Q: Which surface of the target, a PilZ domain-containing protein from Pseudomonadota, does this nanobody cover?

The target sequence is: MKDTHRIEPREQVTLSLQLIGGGSGVIRDISASGLYFETDSEQQVGSLIDFEIELDTPGGPMKFKAQGQIVRIEPQGGRAGVGVKLLASRLVPVE

The starting nanobody is: EVQLQASGGGFVQPGGSLRLSCAASGYTLSDYPVGWFRQAPGKEREFVSAINPPSVGGTYYADSVKGRFTISRDNSKNTVYLQMNSLRAEDTATYYCAPIDLDFLRYAALGEDYWGQGTQVTVSS

The two are predicted to dock like this:
Amino acid sequence: MKDTHRIEPREQVTLSLQLIGGGSGVIRDISASGLYFETDSEQQVGSLIDFEIELDTPGGPMKFKAQGQIVRIEPQGGRAGVGVKLLASRLVPVE
Amino acid sequence: EVQLQASGGGFVQPGGSLRLSCAASGYTLSDYPVGWFRQAPGKEREFVSAINPPSVGGTYYADSVKGRFTISRDNSKNTVYLQMNSLRAEDTATYYCAPIDLDFLRYAALGEDYWGQGTQVTVSS
């Protein structure tokens, strides 16, 4: 019998997100069409946000710059949990 | 399953050239950045080059390949190319291409293996 090593533990993504214009968040989940982050910044469903995520890649860090639309907001222990649908993105090097 | 397919590797002498191809089916490459990465035996995978969607434009190169490698895209063939000139021994590696999409970010954040099969480039005299 083949032994599979695909054990999918329940792990929360932890990745910092920087909002353009100020504020920050912690990404907790990423899917094919969007992401979910927690933040202290006020957000509004339907708003467009611009943000960056720094990727620690071998050979140097890179930035994922993106625009998304907020589609959901929910309370998360005194902070906001924010669901975002991704609209546009680009990759740029960190100088 | 939708994956980008890297091809065009081979054996070449120092100073030689190769052109790698990165093709997809069922996936529109113009929606996201496309990156080339490489991994030599015993080393970590490293960024080589990226091309942004046509709507925003821009190409980027690691310092080690600037002036020698050129990334391009042919949207009619849904294909991205990496033209590698003036090849050196340190360019020997397995080369991978990938869309820089949300799946890429998720796998990178979780430390999971995202990469499909690469194409081997060997530069040796």

A: It covers a largely hydrophobic patch of strands and adjoining loops. Numbering runs sequentially along each chain, with no antibody scheme. In the binder's CDR3 loop, Ile100 meets target Phe64 and Leu91, Leu102 lies along target Ile30 to Gly34 and Leu86, and Leu105 rests against target Ile53, Leu55 and Phe64. CDR1 and CDR2 reach target Arg90 and Leu91. All structures and outcomes here are computed, and none is measured.

Q: Does phenylalanine in place of the binder's Pro33 reduce affinity?

A: Yes, predicted affinity falls. This CDR1 proline sits against target Arg90 and Leu91, and with phenylalanine the binder cannot be placed reliably. The large ring may not fit there. The starting design remains the incumbent, the best so far, on which each round builds.

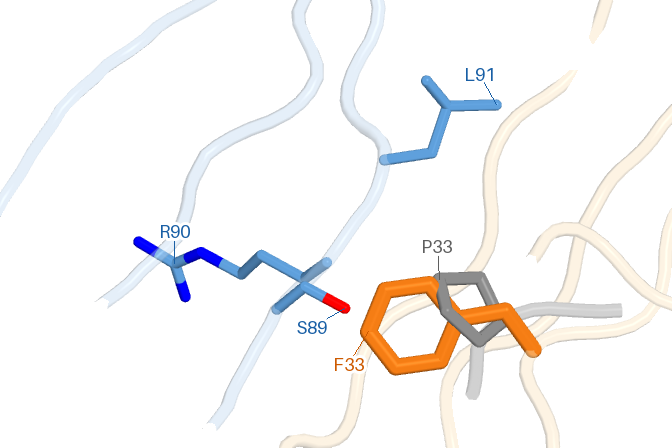
Phenylalanine in place of Pro33, with the old side chain gray, the new one orange, and target Ser89, Arg90 and Leu91 blue. Throughout, dashed lines are the polar contacts of just the one model drawn; the text goes by what most predictions agree on, which may be fewer bonds.

Q: Which way, if any, would tyrosine in place of Arg106, with phenylalanine in place of Leu110, move binding?

A: Downward, the prediction says. In CDR3, Arg106 leans on target Ile30, while Leu110 grazes target Glu11 and Val13. With both rings present the pose is uncertain, and neither change can be blamed alone.

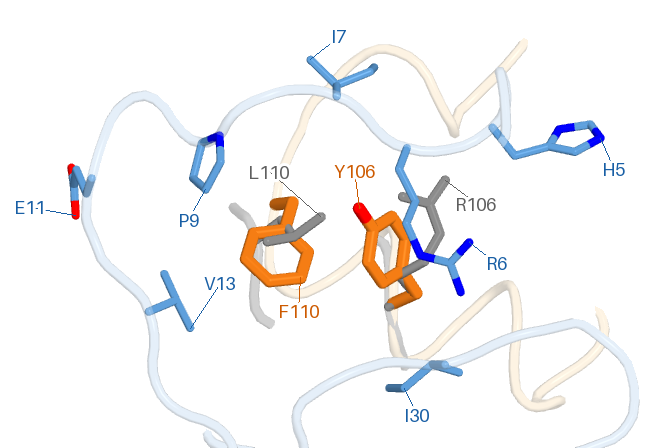
Tyrosine in place of Arg106 and phenylalanine in place of Leu110, with target Glu11, Val13 and Ile30.

Q: Is proline in place of Leu105, with valine in place of Ala109, likely to strengthen binding?

A: No, it is expected to weaken it greatly. Leu105 occupies the target's hydrophobic patch, and the binder's Ala109 touches target Leu15. No dependable pose emerges. Proline could distort CDR3 and valine could crowd it, but this round cannot separate them.

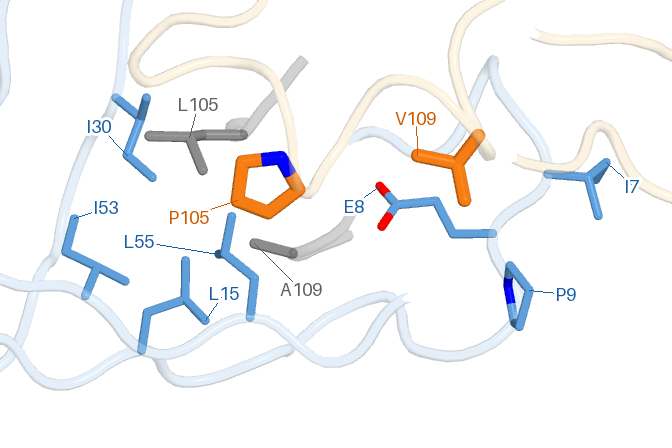
Proline in place of Leu105 and valine in place of Ala109, with target Leu15, Ile53 and Leu55.

Q: With asparagine in place of both Pro53 and Leu102, does the binder become less sticky?

A: Yes, far less sticky in the prediction. The binder's Pro53, in CDR2, only skims target Ser89, whereas Leu102 nestles along target Ile30 to Gly34. Losing that leucine is the likelier cause, though the changes come together and the new pose is unresolved.

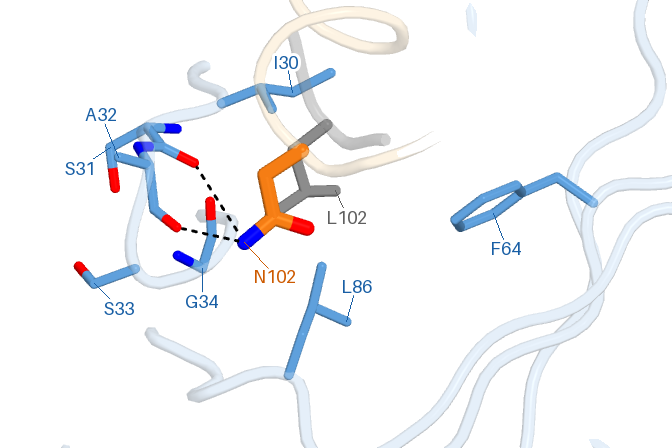
Asparagine in place of Leu102, with target Ile30 to Gly34, Phe64 and Leu86.

Q: Does asparagine in place of Leu105 hold the target more firmly than the incumbent does?

A: No, much less firmly, as modelled. Leucine meets target Ile53, Leu55 and Phe64, and the variant has no trustworthy placement. A polar amide would probably give up water there without finding hydrogen-bond partners.

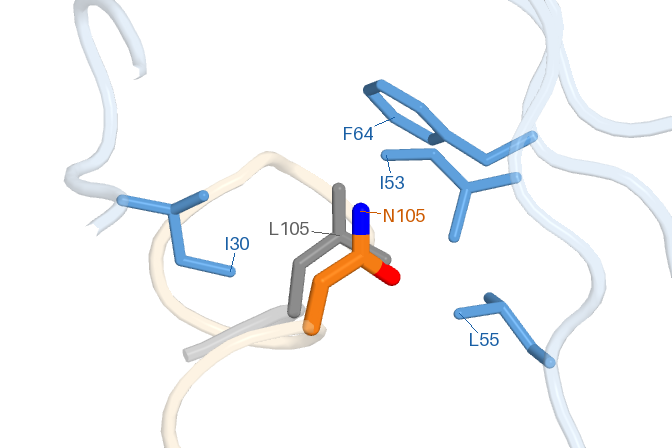
Asparagine in place of Leu105, with target Ile53, Leu55 and Phe64.

Q: Proline in place of Leu105, on its own: worth it?

A: Probably not; binding is predicted to fall. The pose is again uncertain, and proline presumably lacks leucine's reach into the patch. The loss is smaller than when valine also replaces Ala109, suggesting that valine adds harm in that pair.

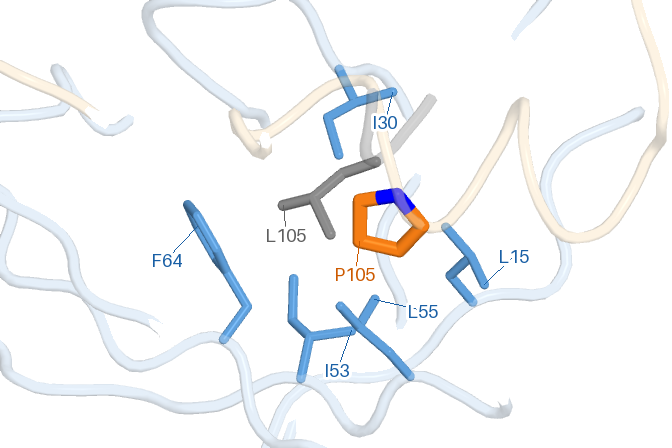
Proline in place of Leu105, with target Ile53, Leu55 and Phe64.

Q: Does leucine in place of Asp103 reduce affinity?

A: No, predicted affinity rises, and this becomes the incumbent. The CDR3 aspartate hardly reaches target Ala32, while leucine settles against it, plausibly a better partner for a methyl group. The binder's framework Tyr60 also gains a hydrogen bond to the backbone of target Leu91, and its Leu110 closes onto target Glu11.

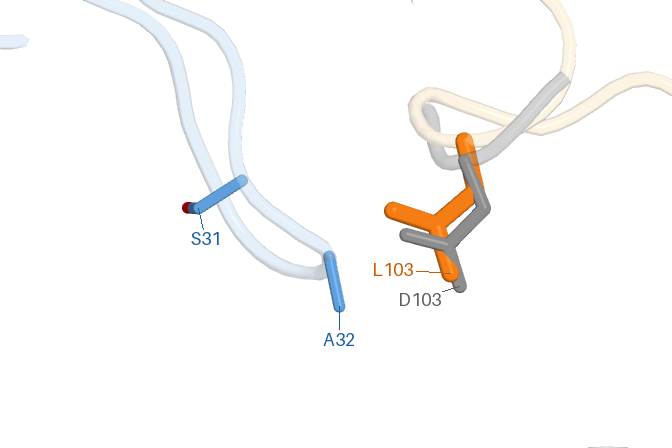
Leucine in place of Asp103, with target Ser31 and Ala32.

Q: In what direction would threonine in place of Leu102 move binding, if at all?

A: Downward, as computed. Leucine spans target Ile30 to Gly34, Phe64 and Leu86. Threonine keeps target Ile30 and Gly34 and hydrogen-bonds to the backbone of Ser31 and Ala32, but those bonds apparently do not repay the lost hydrophobic contact.

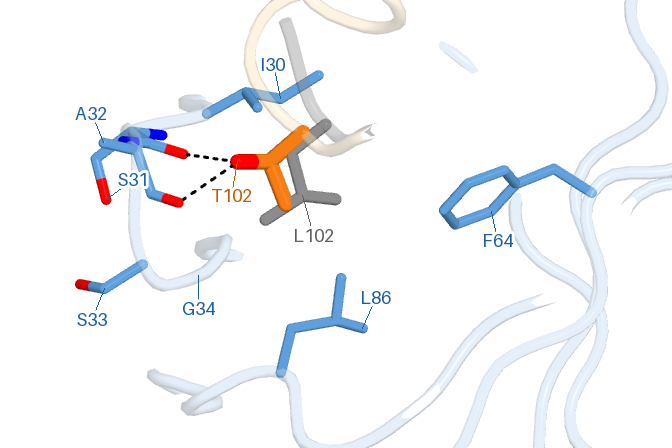
Threonine in place of Leu102, with target Ile30 to Gly34, Phe64 and Leu86.

Q: Is asparagine in place of Leu110 likely to strengthen binding?

A: No, the prediction is weaker binding. Leucine lies against target Glu11 and Val13, while asparagine finds no lasting partner, perhaps being too polar to rest there. The salt bridge from binder Arg106 to target Asp29 also disappears.

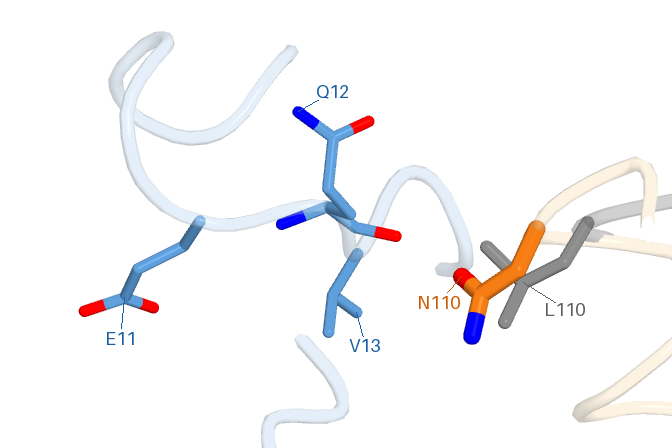
Asparagine in place of Leu110, with target Glu11, Gln12 and Val13.

Q: With valine in place of Leu105, does the binder become less sticky?

A: No, it is predicted to be about equally sticky, so the incumbent stays. Valine keeps leucine's contacts with target Leu55 and Phe64 and adds Ile53, although the binder loses its Tyr60 hydrogen bond and Arg106 salt bridge. A smaller hydrophobic side chain seems acceptable here.

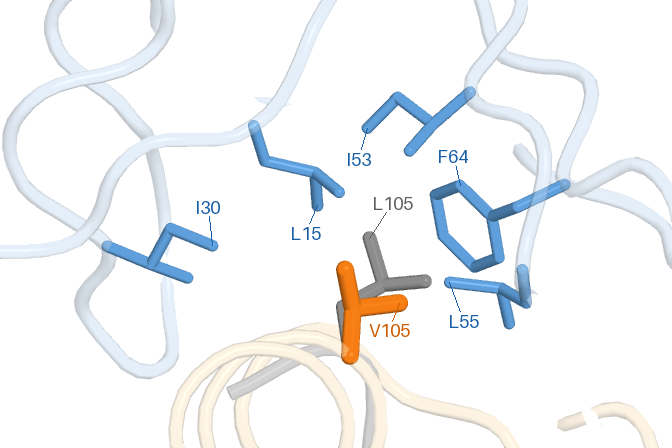
Valine in place of Leu105, with target Ile53, Leu55 and Phe64.

Q: Does threonine in place of Leu105 leave the target more firmly bound than the incumbent does?

A: No, less firmly in the prediction. Threonine still touches target Leu55 and Phe64, but the binder's Leu102 loses target Ile30, Ala32 and Ser33 while gaining Leu35. Since threonine is shaped like the tolerated valine, its hydroxyl is the likely liability.

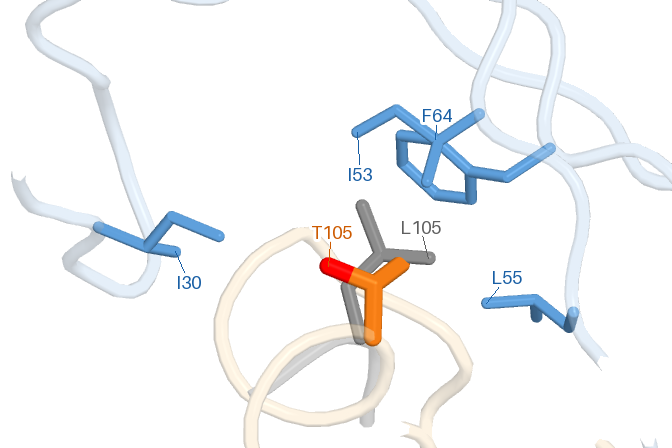
Threonine in place of Leu105, with target Ile53, Leu55 and Phe64.

Q: Leucine in place of Pro53, with alanine in place of Pro54: worth it?

A: Probably, yes. A gain in binding is predicted, and both changes join the incumbent. Local contacts do not explain it: binder position 53 still only skims target Ser89, and 54 still has no consistent partner. Elsewhere, binder Glu44, Ile100 and Ala108 gain target Pro58, Phe64 and Leu55 respectively, while Leu102 loses Phe64. Removing rigid prolines from CDR2 may let the binder settle differently, but neither change earns the credit alone.

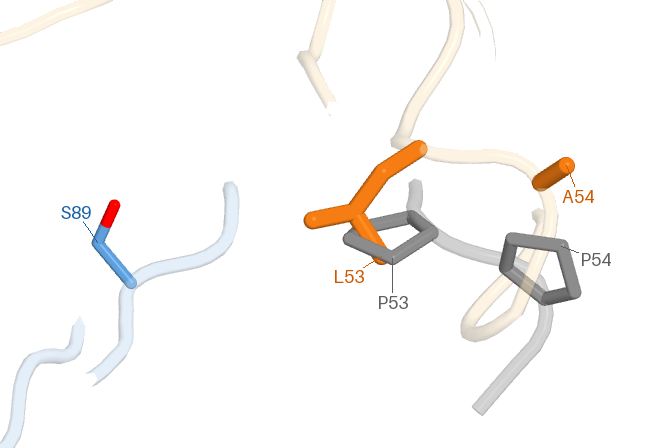
Leucine in place of Pro53 and alanine in place of Pro54, with target Ser89.

Q: Does valine in place of Ile100 reduce affinity?

A: Yes, modelled affinity decreases. Isoleucine bridges target Phe64 and Leu91, whereas valine, one carbon smaller, reaches only Phe64. The extra length appears to matter.

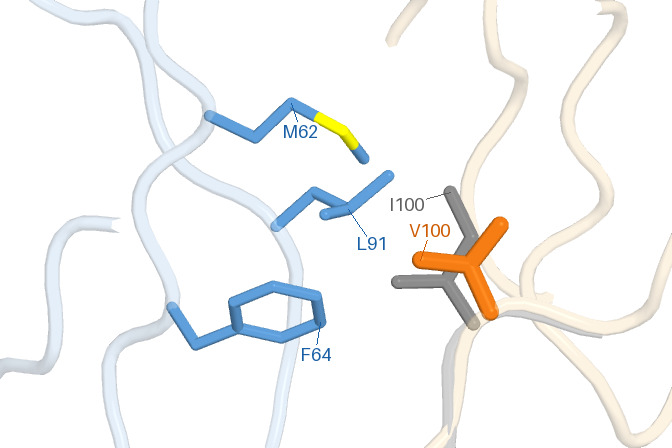
Valine in place of Ile100, with target Met62, Phe64 and Leu91.

Q: Which way, if any, would phenylalanine in place of Ile100, with tyrosine in place of Leu102, move binding?

A: Sharply downward, by prediction. The original pair covers target Phe64, Leu91, Leu86 and Ile30 to Gly34, and the aromatic pair yields no reliable arrangement. The rings may be too bulky, though either could be responsible.

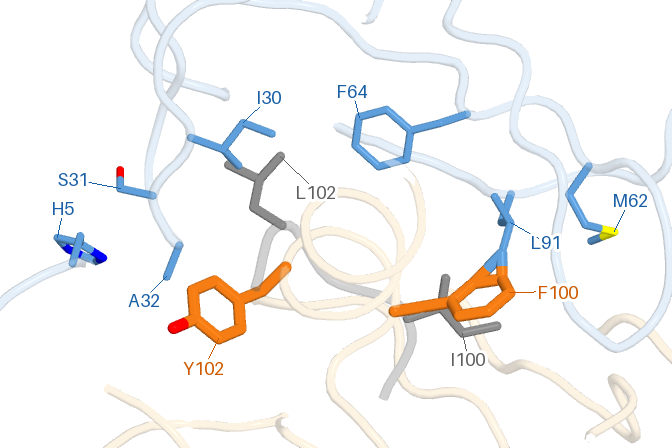
Phenylalanine in place of Ile100 and tyrosine in place of Leu102, with target Ile30, Phe64 and Leu91.

Q: Is lysine in place of Leu110 likely to strengthen binding?

A: No, it is expected to weaken it. Lysine keeps the contacts with target Glu11 and Val13 but forms no salt bridge, and binder Ala108 loses target Leu55. Together with the asparagine round, this suggests a preference for a nonpolar side chain despite the nearby acid.

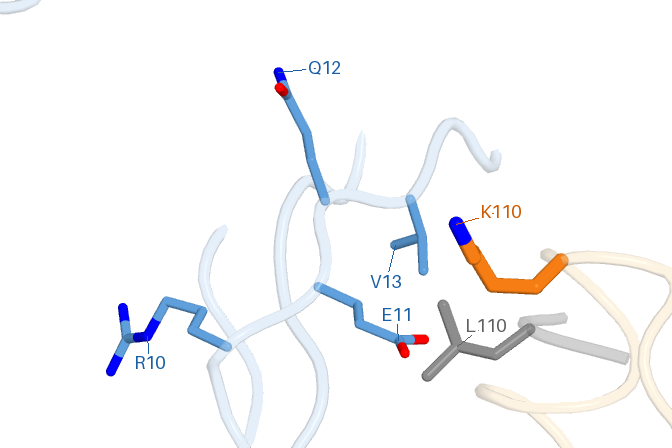
Lysine in place of Leu110, with target Arg10, Glu11 and Val13.

Q: With leucine in place of Asn52, does the binder become less sticky?

A: Yes, far less sticky, as computed. This CDR2 asparagine touches target Leu91 and hydrogen-bonds to its backbone. Leucine's side chain cannot make that bond, which may be why no clear pose remains.

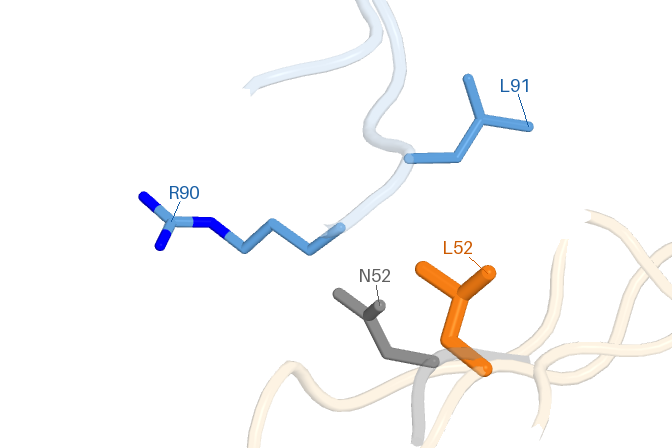
Leucine in place of Asn52, with target Arg90 and Leu91.

Q: Does arginine in place of Leu103 hold the target more firmly than the incumbent does?

A: No, the predicted hold is weaker. Arginine gives up leucine's contact with target Ala32 without finding another, and binder Leu102 loses Ala32 too. Both aspartate and arginine trail leucine here, so charge seems a poor match.

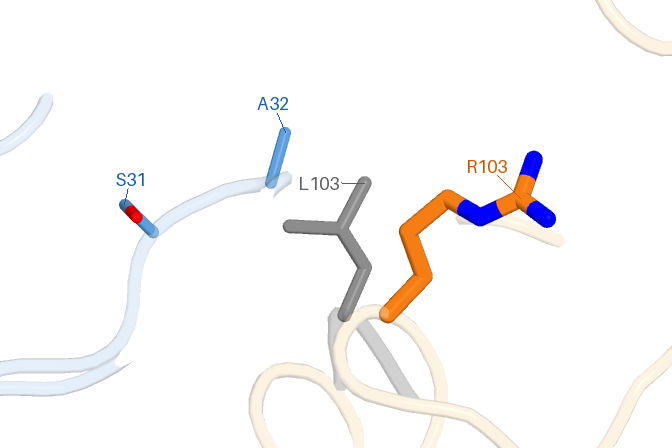
Arginine in place of Leu103, with target Ser31 and Ala32.

Q: Lysine in place of Ala108: worth it?

A: Probably, yes. Binding is predicted to improve, making this the incumbent. The CDR3 alanine rests on target Leu55, while lysine only brushes Leu55, Asp56 and Thr57. Attraction to that aspartate is possible, but no salt bridge appears. Binder Tyr60 gains target Met62 and Val92, Leu102 trades target Ala32 for Phe64, and Glu44 and Ile100 lose target Pro58 and Phe64 respectively. These mixed shifts leave the cause unclear.

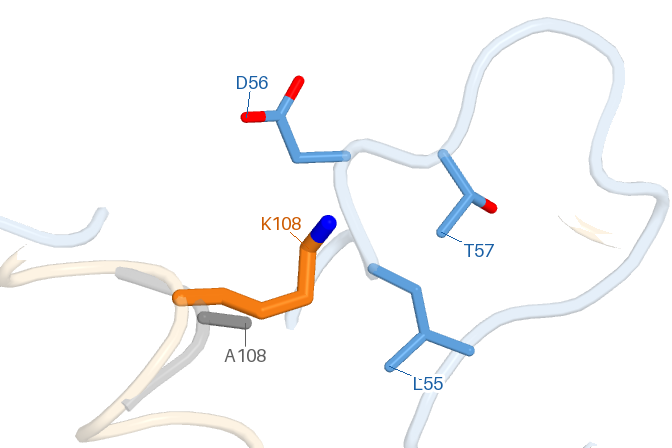
Lysine in place of Ala108, with target Leu55, Asp56 and Thr57.

Q: Which design is best overall?

A: The one with leucine in place of Pro53, alanine in place of Pro54, leucine in place of Asp103 and lysine in place of Ala108. It is predicted to bind far better than the start, with a confidently modelled interface.

Its sequence is: EVQLQASGGGFVQPGGSLRLSCAASGYTLSDYPVGWFRQAPGKEREFVSAINLASVGGTYYADSVKGRFTISRDNSKNTVYLQMNSLRAEDTATYYCAPIDLLFLRYKALGEDYWGQGTQVTVSS

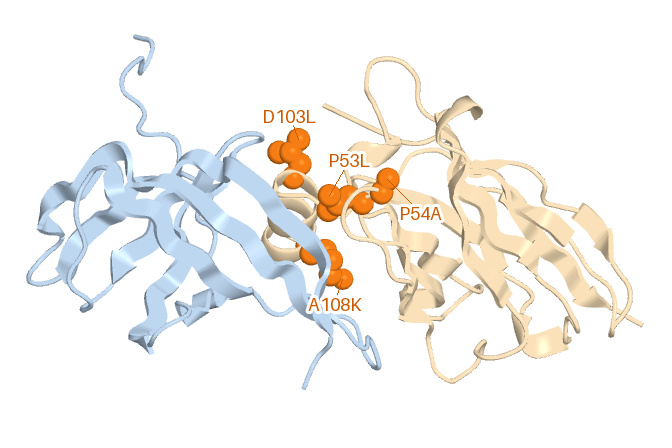
The whole final complex, with the target pale blue, the binder pale orange and side chains that differ from the start as orange spheres.

Q: What does this target want from a binder?

A: The predictions favor aliphatic CDR3 side chains of fitting size: isoleucine at 100 to reach target Leu91, leucine at 102 and 103 along target Ile30 to Gly34, leucine or valine at 105 by target Phe64, and leucine at 110 over target Val13. Polar links surround them. Binder Asn52 and Tyr60 hydrogen-bond to the backbone of target Leu91, and binder Arg106 pairs with target Asp29. Lysine at 108 and the leucine and alanine pair at 53 and 54 are also favored, for less certain reasons.

The predictions argue against trading those CDR3 leucines for polar or charged residues, putting proline at 105, shortening Ile100 or giving up the Asn52 hydrogen bond. Every round that adds aromatic rings also lowers predicted binding, though only phenylalanine at 33 is tested alone.